# Shaping a minibinder against an anti-anti-sigma regulatory factor

The starting design is a helical minibinder of 93 residues: MSLDEVAKRLNKFYDKVDEKVGDHPNYEEKFAEIMIKSPEFKEILKLFREVGFIEVIKAFLAYVEVLKDDPSFPDFDVEEALEVLENALRENQ

It sits against a largely helical surface of its target, an anti-anti-sigma regulatory factor (antagonist of anti-sigma factor): MTKIAYPRVLVETIHGVTIANFADTEILNEEVIGEIDEQLQELIGGLGQADLLLNFREVRLMSSTMLAVLLKFARRVSAAQGRLKLCCIAPDLAQVFKITRFDRIFEIYDEESKALDSF

Modelled complex:
Amino acid sequence: MTKIAYPRVLVETIHGVTIANFADTEILNEEVIGEIDEQLQELIGGLGQADLLLNFREVRLMSSTMLAVLLKFARRVSAAQGRLKLCCIAPDLAQVFKITRFDRIFEIYDEESKALDSF
Amino acid sequence: MSLDEVAKRLNKFYDKVDEKVGDHPNYEEKFAEIMIKSPEFKEILKLFREVGFIEVIKAFLAYVEVLKDDPSFPDFDVEEALEVLENALRENQ
């Protein structure tokens, strides 16, 4: 019997793009971040080469530990010759990406529709 | 000094590093190497701490941690990079 755990990464597909929606409002706890990391790694492991969009619409707070998870995920998607984009990051969260120019590592869009159109 | 002014300093520093790296075939590794070894980068990290925005220092730490096992960065001195960044976090407030 297969029971579906409540996933922290809610997956859908639109026009050939796999969208991972983060369910947590605050991604601060190491246990939460570890589960997200595992679910993202399982997702890319199953897909291989893929067009992936991470949607942060529900996320209000995020720690630097989660940033390491995102950086690791981006490298794995790139190693599989896929494309990774991010969207809907709240402005105060996006500030770190902009200041560090990590937005050159991550292609970031204000809206999901703009991100989907850019693939 | 404001966060915006410190961010502008970092952006100007990035432009200097970009010019030094040019079209090097291992651009990302060379960029990181020059950045970490630069006294100007260490000064900028101190400025971020002084304005109370250590999230940038933590973001750079997260990046360096990912590079530890990255085969694209075979010659990058991760230990030196961690030391530079950890020292910036621990300096007096």

All structures and binding outcomes here are a model's predictions, not measurements.

The binder's Leu3, Ala7, Leu10, Phe48, Phe53 and Val56 gather around target Ile99. Along binder helix 1, Asn11, Tyr14 and Asp15 meet target Arg101. On helix 4, Phe60, Ala62, Tyr63 and Val66 cover the target's Ala68, Leu71, Thr100, Phe102 and Ile105, and just beyond them binder Asp70 forms a salt bridge with target Arg75.

Each variant is made from the best design so far, called the reference, and compared with it. All substitutions are in the binder.

## 1. Y14F

What happens when Tyr14 in helix 1 loses its hydroxyl?

Y14F is predicted to impair binding severely. Tyr14 lies against target Thr100 and Arg101 and hydrogen-bonds to the Thr100 backbone. Phenylalanine keeps the ring but cannot make that bond, and the variant has no reliable placement. The bond may be an important anchor in this design.

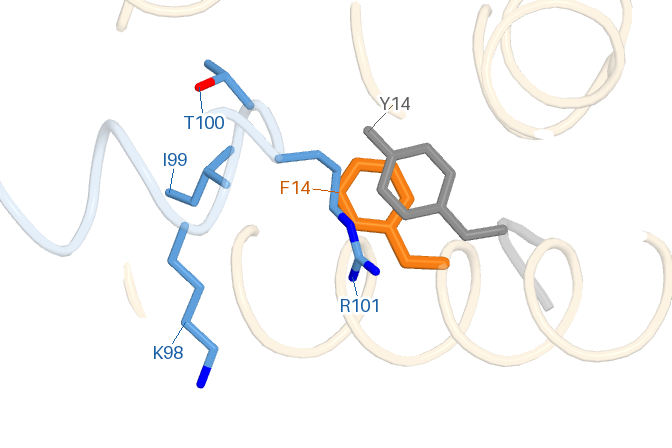
Y14F, with the old side chain in gray, the new one in orange, and target Lys98, Ile99, Thr100 and Arg101 in blue. Only one of the repeated predictions is pictured each time, with dashes for its possible hydrogen bonds; the text goes by what most predictions agree on, which may be fewer bonds.

## 2. E55M

How does trading a charge for a nonpolar chain in helix 4 turn out?

E55M is predicted to impair binding greatly. Glu55 only grazes target Val96, yet with methionine the model cannot settle on a complex. So slight a contact does not explain the loss.

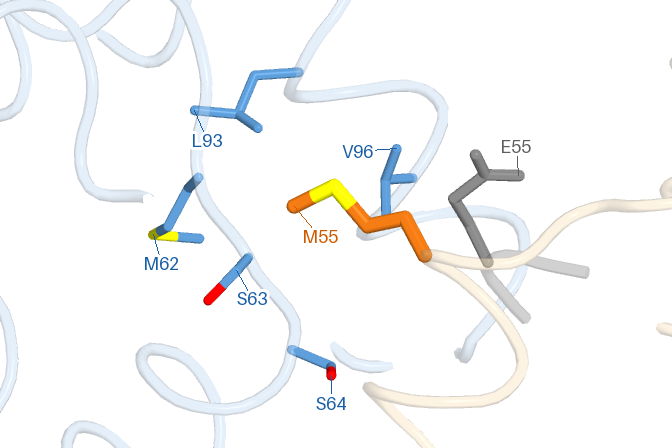
E55M beside target Met62, Ser63, Ser64, Leu93 and Val96.

## 3. K58S and A59G

What follows from shortening two neighbors in helix 4?

Together, K58S and A59G are predicted to impair binding sharply. Lys58 brushes target Ser64, while Ala59 lightly meets target Leu67, Val96, Thr100 and Phe102. The variant's docking is uncertain. Glycine could loosen the helix and leave a gap, but neither substitution can be blamed separately.

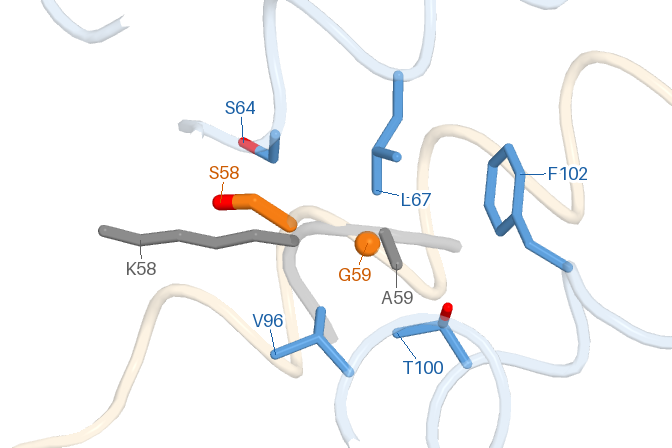
K58S and A59G with target Ser64, Leu67, Val96, Thr100 and Phe102.

## 4. L3D

What does an aspartate do near the start of helix 1?

The prediction is that L3D greatly impairs binding. Leu3 rests on target Ile99, and its replacement leaves no dependable binding mode. A carboxylate is probably a poor neighbor for this hydrophobic cluster, where it could lose water without gaining a partner.

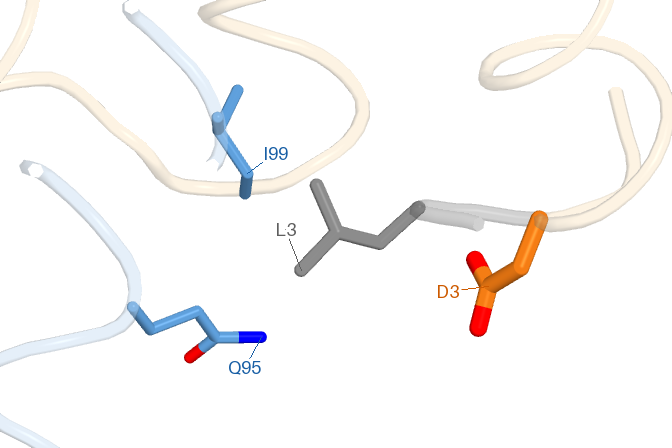
L3D laid onto the earlier design's pose, near target Gln95 and Ile99.

## 5. D15A and F60Q

How does the binder fare with alanine for Asp15 in helix 1 and glutamine for Phe60 in helix 4?

This pair is predicted to impair binding heavily. D15A removes a salt bridge to target Arg101, and F60Q takes an aromatic ring away from target Thr100 and Phe102. No trustworthy complex emerges, and either loss, or both, could be responsible.

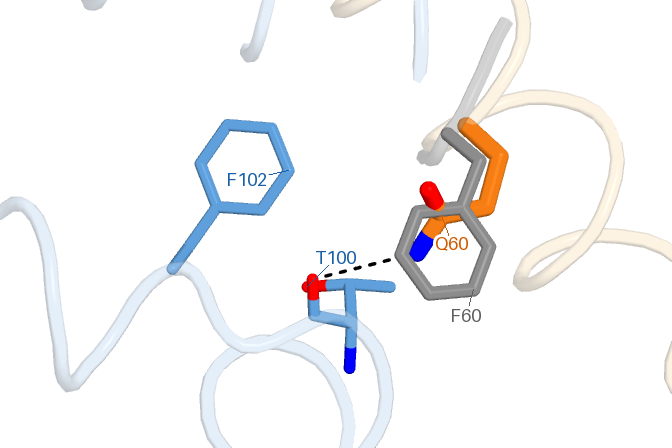
F60Q next to target Thr100 and Phe102.

## 6. V56E

What if Val56 in helix 4 becomes glutamate?

V56E is predicted to impair binding by a wide margin. Glutamate still lies against target Ile99 and Thr100, as valine does, but binder Asp15 loses its salt bridge to target Arg101 and binder Phe53 loses its packing against target Val96. Accommodating a charge in this nonpolar spot seems to disturb the wider interface.

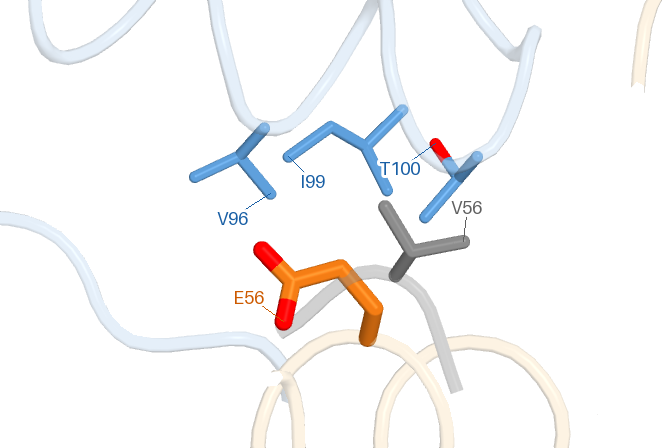
V56E with target Val96, Ile99 and Thr100.

## 7. A62S and F73R

What comes of a serine in helix 4 together with an arginine in the following loop?

A62S with F73R is predicted to impair binding. Ser62 keeps alanine's contact with target Ala68, whereas Arg73 gives up Phe73's faint touch on target Arg75. A new backbone hydrogen bond between binder Glu55 and target Ser64 does not compensate. Repulsion between the arginines is plausible, though the serine may also contribute.

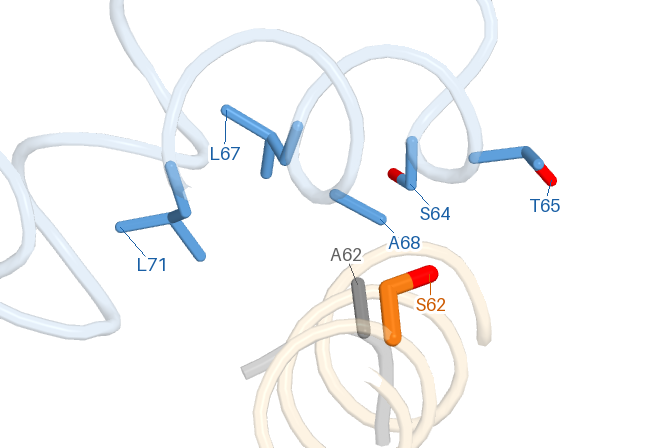
A62S among target Ser64, Thr65, Leu67, Ala68 and Leu71.

## 8. A62V

How does valine alone behave at that same helix 4 position?

A62V is predicted to impair binding strongly. Alanine's methyl group fits against target Ala68, while the valine variant cannot be placed with confidence. The branched side chain probably needs more room than there is, and it is also less suited to a helix.

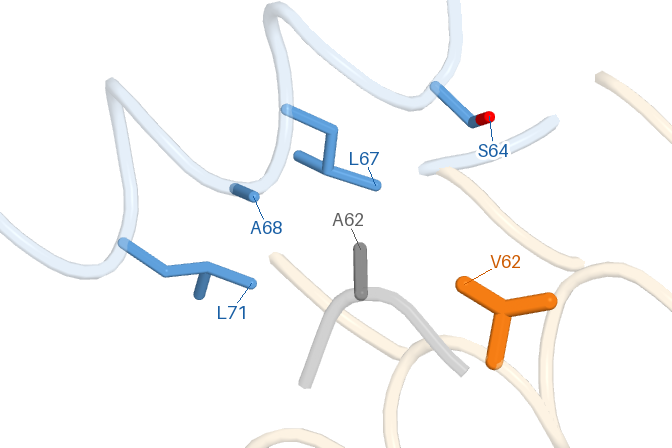
A62V laid onto the earlier design's pose, with target Ser64, Leu67, Ala68 and Leu71.

## 9. F53I

What is the effect of swapping one hydrophobic side chain for another at loop position 53?

F53I is predicted to impair binding severely. The Phe53 ring spans target Val96 and Ile99, and with isoleucine the bound arrangement becomes uncertain. This suggests that the ring's reach and flat shape matter beyond its hydrophobicity.

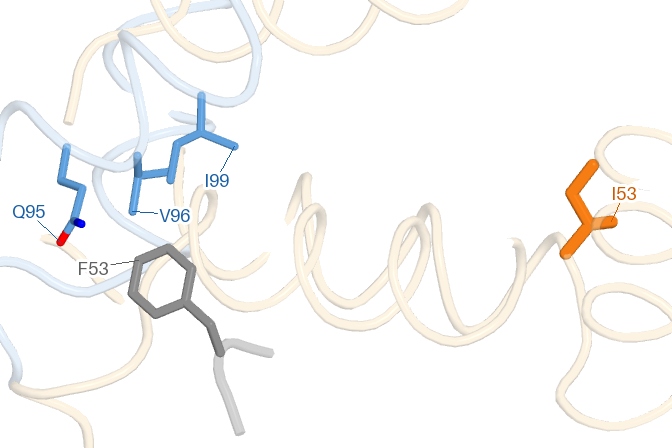
F53I laid onto the earlier design's pose, beside target Gln95, Val96 and Ile99.

## 10. F48L

How does leucine compare with Phe48 in helix 3?

In the model, F48L impairs binding. Phenylalanine reaches target Ile99, but leucine makes no lasting contact with the target. The smaller side chain likely leaves Ile99 less well enclosed.

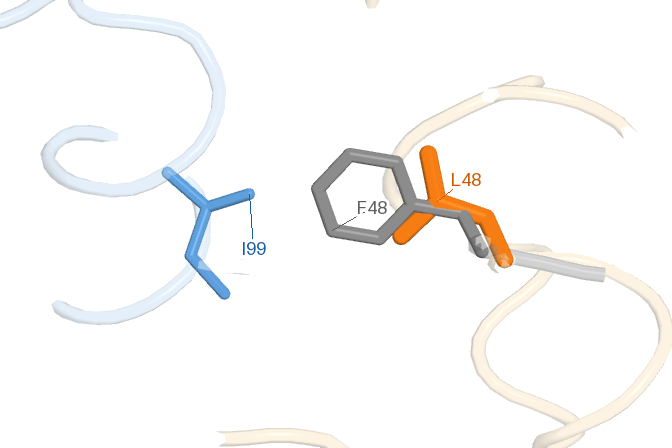
F48L and target Ile99.

## 11. A59I

What happens when Ala59 in helix 4 grows into isoleucine?

A59I is predicted to impair binding greatly. Alanine sits just within reach of target Leu67, Val96, Thr100 and Phe102, and isoleucine yields no convincing complex. Light contacts need not mean spare room: this space may hold little more than a methyl group.

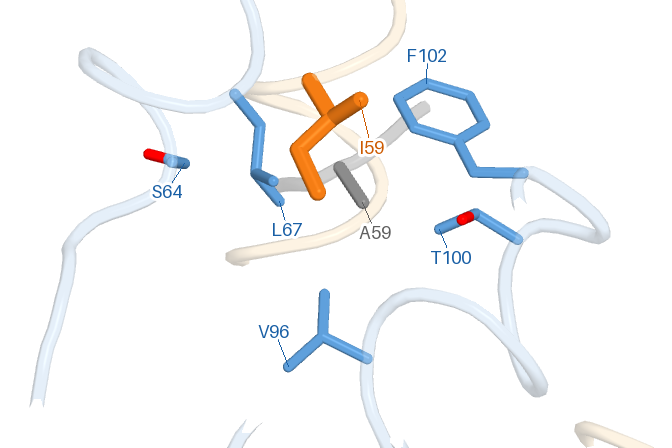
A59I facing target Ser64, Leu67, Val96, Thr100 and Phe102.

## 12. S2T and N11D

What do threonine near the amino terminus and aspartate in helix 1 do together?

S2T and N11D are predicted to improve binding, and both enter the new reference. Position 2 has no persistent target contact before or after. Asn11 hydrogen-bonds to target Arg101, while Asp11 makes both a backbone hydrogen bond and a salt bridge with it. The added charge pairing is the likelier cause, although N11D is not tested alone.

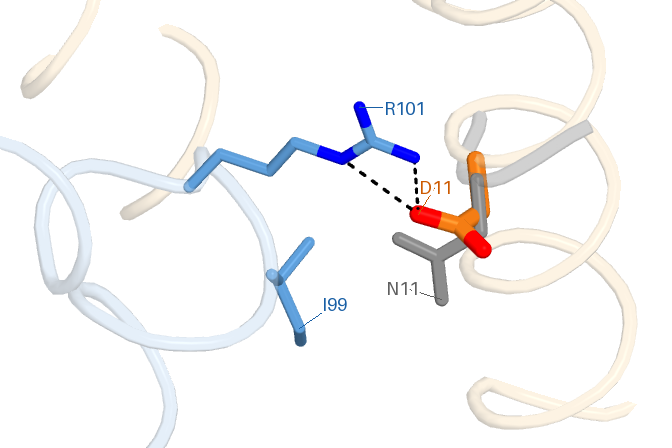
N11D with target Ile99 and Arg101.

## 13. M35Q

What does a polar replacement for Met35 in helix 2 do?

M35Q leaves predicted binding about the same and is not kept. Neither methionine nor glutamine holds a contact with the target, which fits the neutral result.

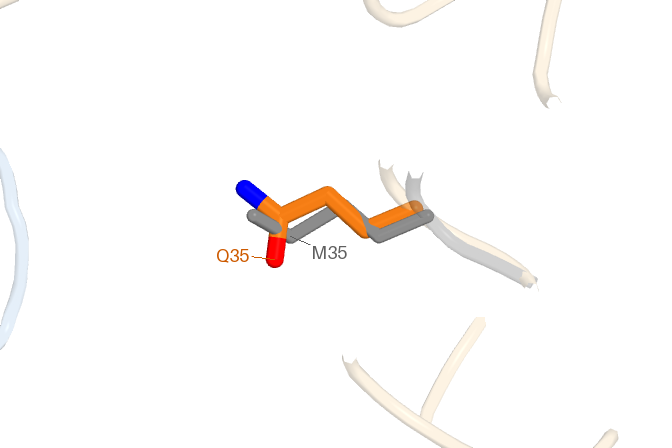
M35Q, with no target residue close enough to draw.

## 14. L3D and F60V

How does the current reference respond to aspartate at position 3 in helix 1 plus valine at position 60 in helix 4?

The combination is predicted to impair binding sharply. Here Leu3 only skims target Gln95 and Ile99, and Phe60 rests against target Thr100. The variant finds no reliable fit. L3D alone is very damaging in the starting design, so the cost of losing the Phe60 ring remains unclear.

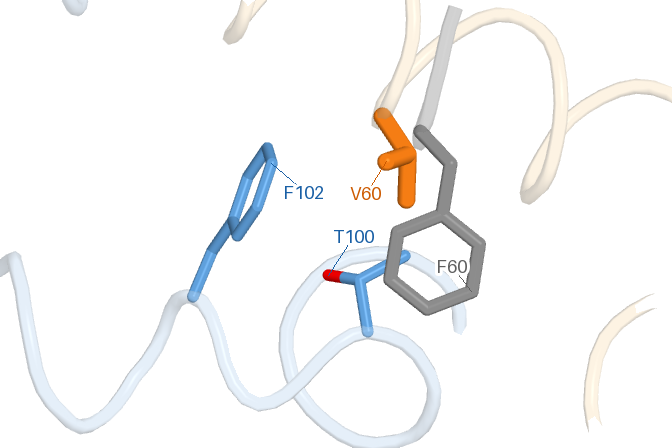
F60V near target Thr100 and Phe102.

## 15. A7L

What results from a larger hydrophobic residue at position 7 in helix 1?

A7L is predicted to impair binding heavily. Like alanine, leucine contacts target Ile99. However, binder Asp11 loses its backbone hydrogen bond with target Arg101, and binder Tyr14 lets go of target Thr100, bonding to the Ile99 backbone instead. Binder Asp70 gains packing against target Arg75, but the added bulk appears to push helix 1 out of position.

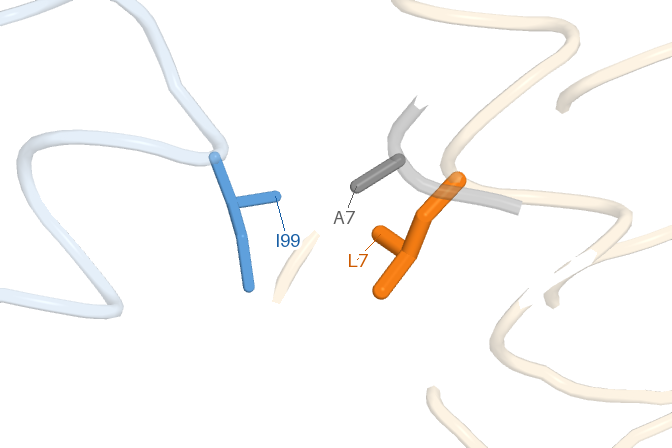
A7L against target Ile99.

## 16. K58E

What does reversing the charge at position 58 in helix 4 achieve?

K58E is predicted to improve binding, so this variant becomes the reference. Lysine and glutamate alike only brush target Ser64, while binder Asp70 regains its packing against target Arg75. A more negative binder may suit a target surface bearing several basic residues, but the local contacts do not explain the gain.

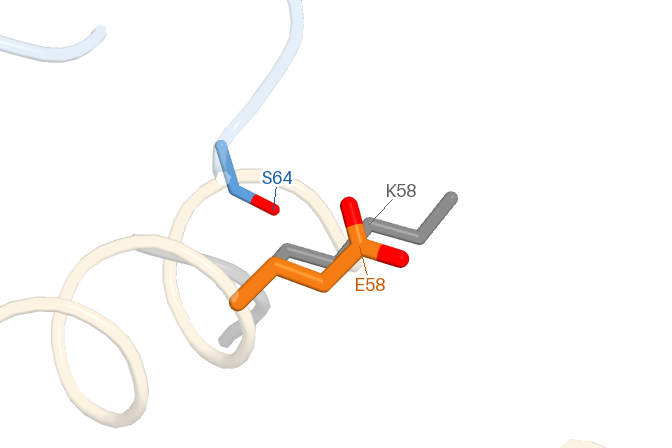
K58E beside target Ser64.

## 17. Y14F

How does removing the Tyr14 hydroxyl from helix 1 play out with S2T, N11D and K58E present?

This time Y14F is predicted to improve binding, and it is carried forward. Phe14 still lies against target Thr100 and Arg101, without the hydrogen bond to the Thr100 backbone. Perhaps the salt bridge from binder Asp11 now secures helix 1 and makes the hydroxyl dispensable, though no variant isolates that effect. The same substitution can have opposite outcomes in different backgrounds.

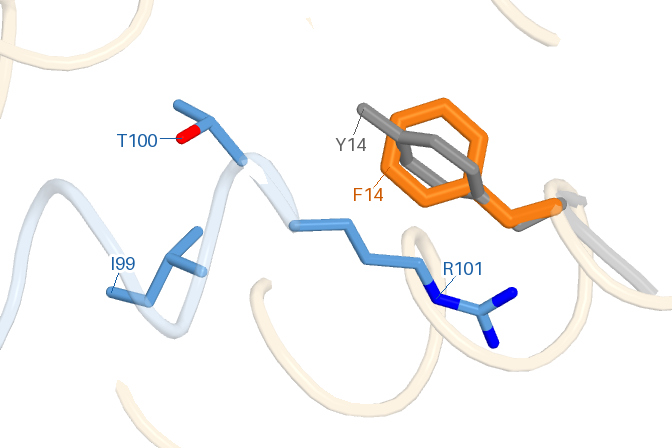
Y14F with target Ile99, Thr100 and Arg101.

## 18. Y27P and E29L

What happens when helix 2 receives a proline and a leucine?

Predicted binding is essentially unchanged by Y27P and E29L, and the reference stands. Neither position engages the target before or after. Binder Asp18 gains salt bridges to target Arg101 and Arg104, showing that extra modelled contacts do not always bring an improvement.

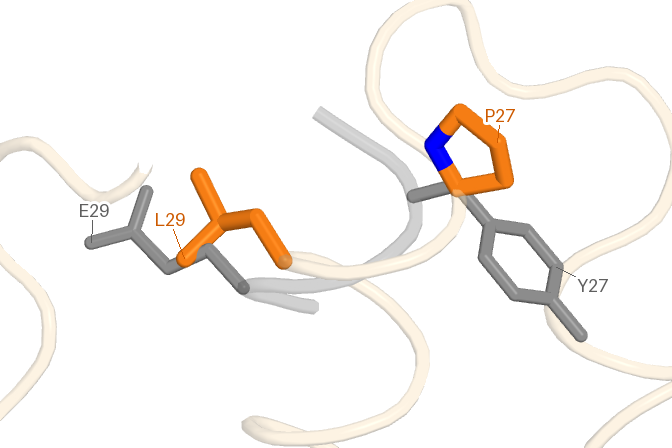
Y27P and E29L, with no target residue near enough to draw.

## What this target wants from a binder

The best design carries S2T, N11D, Y14F and K58E, and is predicted to bind far better than the start, with a confidently modelled interface: MTLDEVAKRLDKFFDKVDEKVGDHPNYEEKFAEIMIKSPEFKEILKLFREVGFIEVIEAFLAYVEVLKDDPSFPDFDVEEALEVLENALRENQ

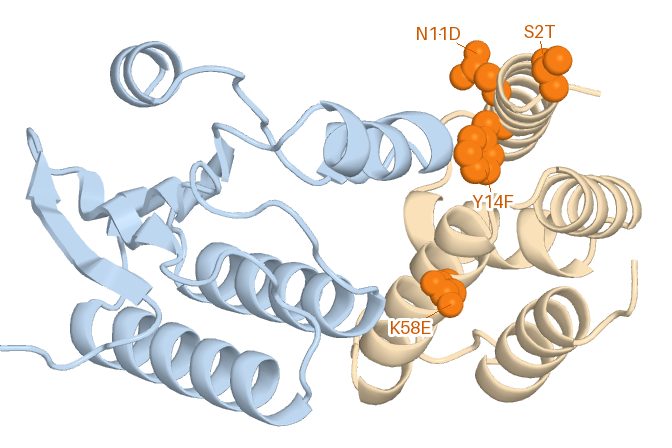
The whole final complex, with the target in pale blue, the binder in pale orange and the side chains changed from the start as orange spheres.

The predictions favor a closely fitted hydrophobic pocket around target Ile99, built from the binder's small Ala7, aliphatic Leu10 and Val56, and aromatic Phe48 and Phe53. Beside it, they favor acidic residues at binder positions 11 and 15 to pair with target Arg101. Binder position 14 supplies a ring over target Thr100 and Arg101: tyrosine is preferred in the starting background, and phenylalanine once the other retained substitutions are present.

On helix 4, alanine fares best of the residues tried at positions 59 and 62, and glutamate at 55 and 58. The binder's Phe60, Tyr63 and Val66 cover the nonpolar patch around target Leu71 and Phe102, and binder Asp70 pairs with target Arg75. These four, like binder Leu10 and Asp15, are supported by their modelled contacts but never varied alone.

The predictions argue against negative charge at binder positions 3 and 56, added bulk at 7, 59 and 62, and smaller aliphatic replacements for the rings at 48 and 53.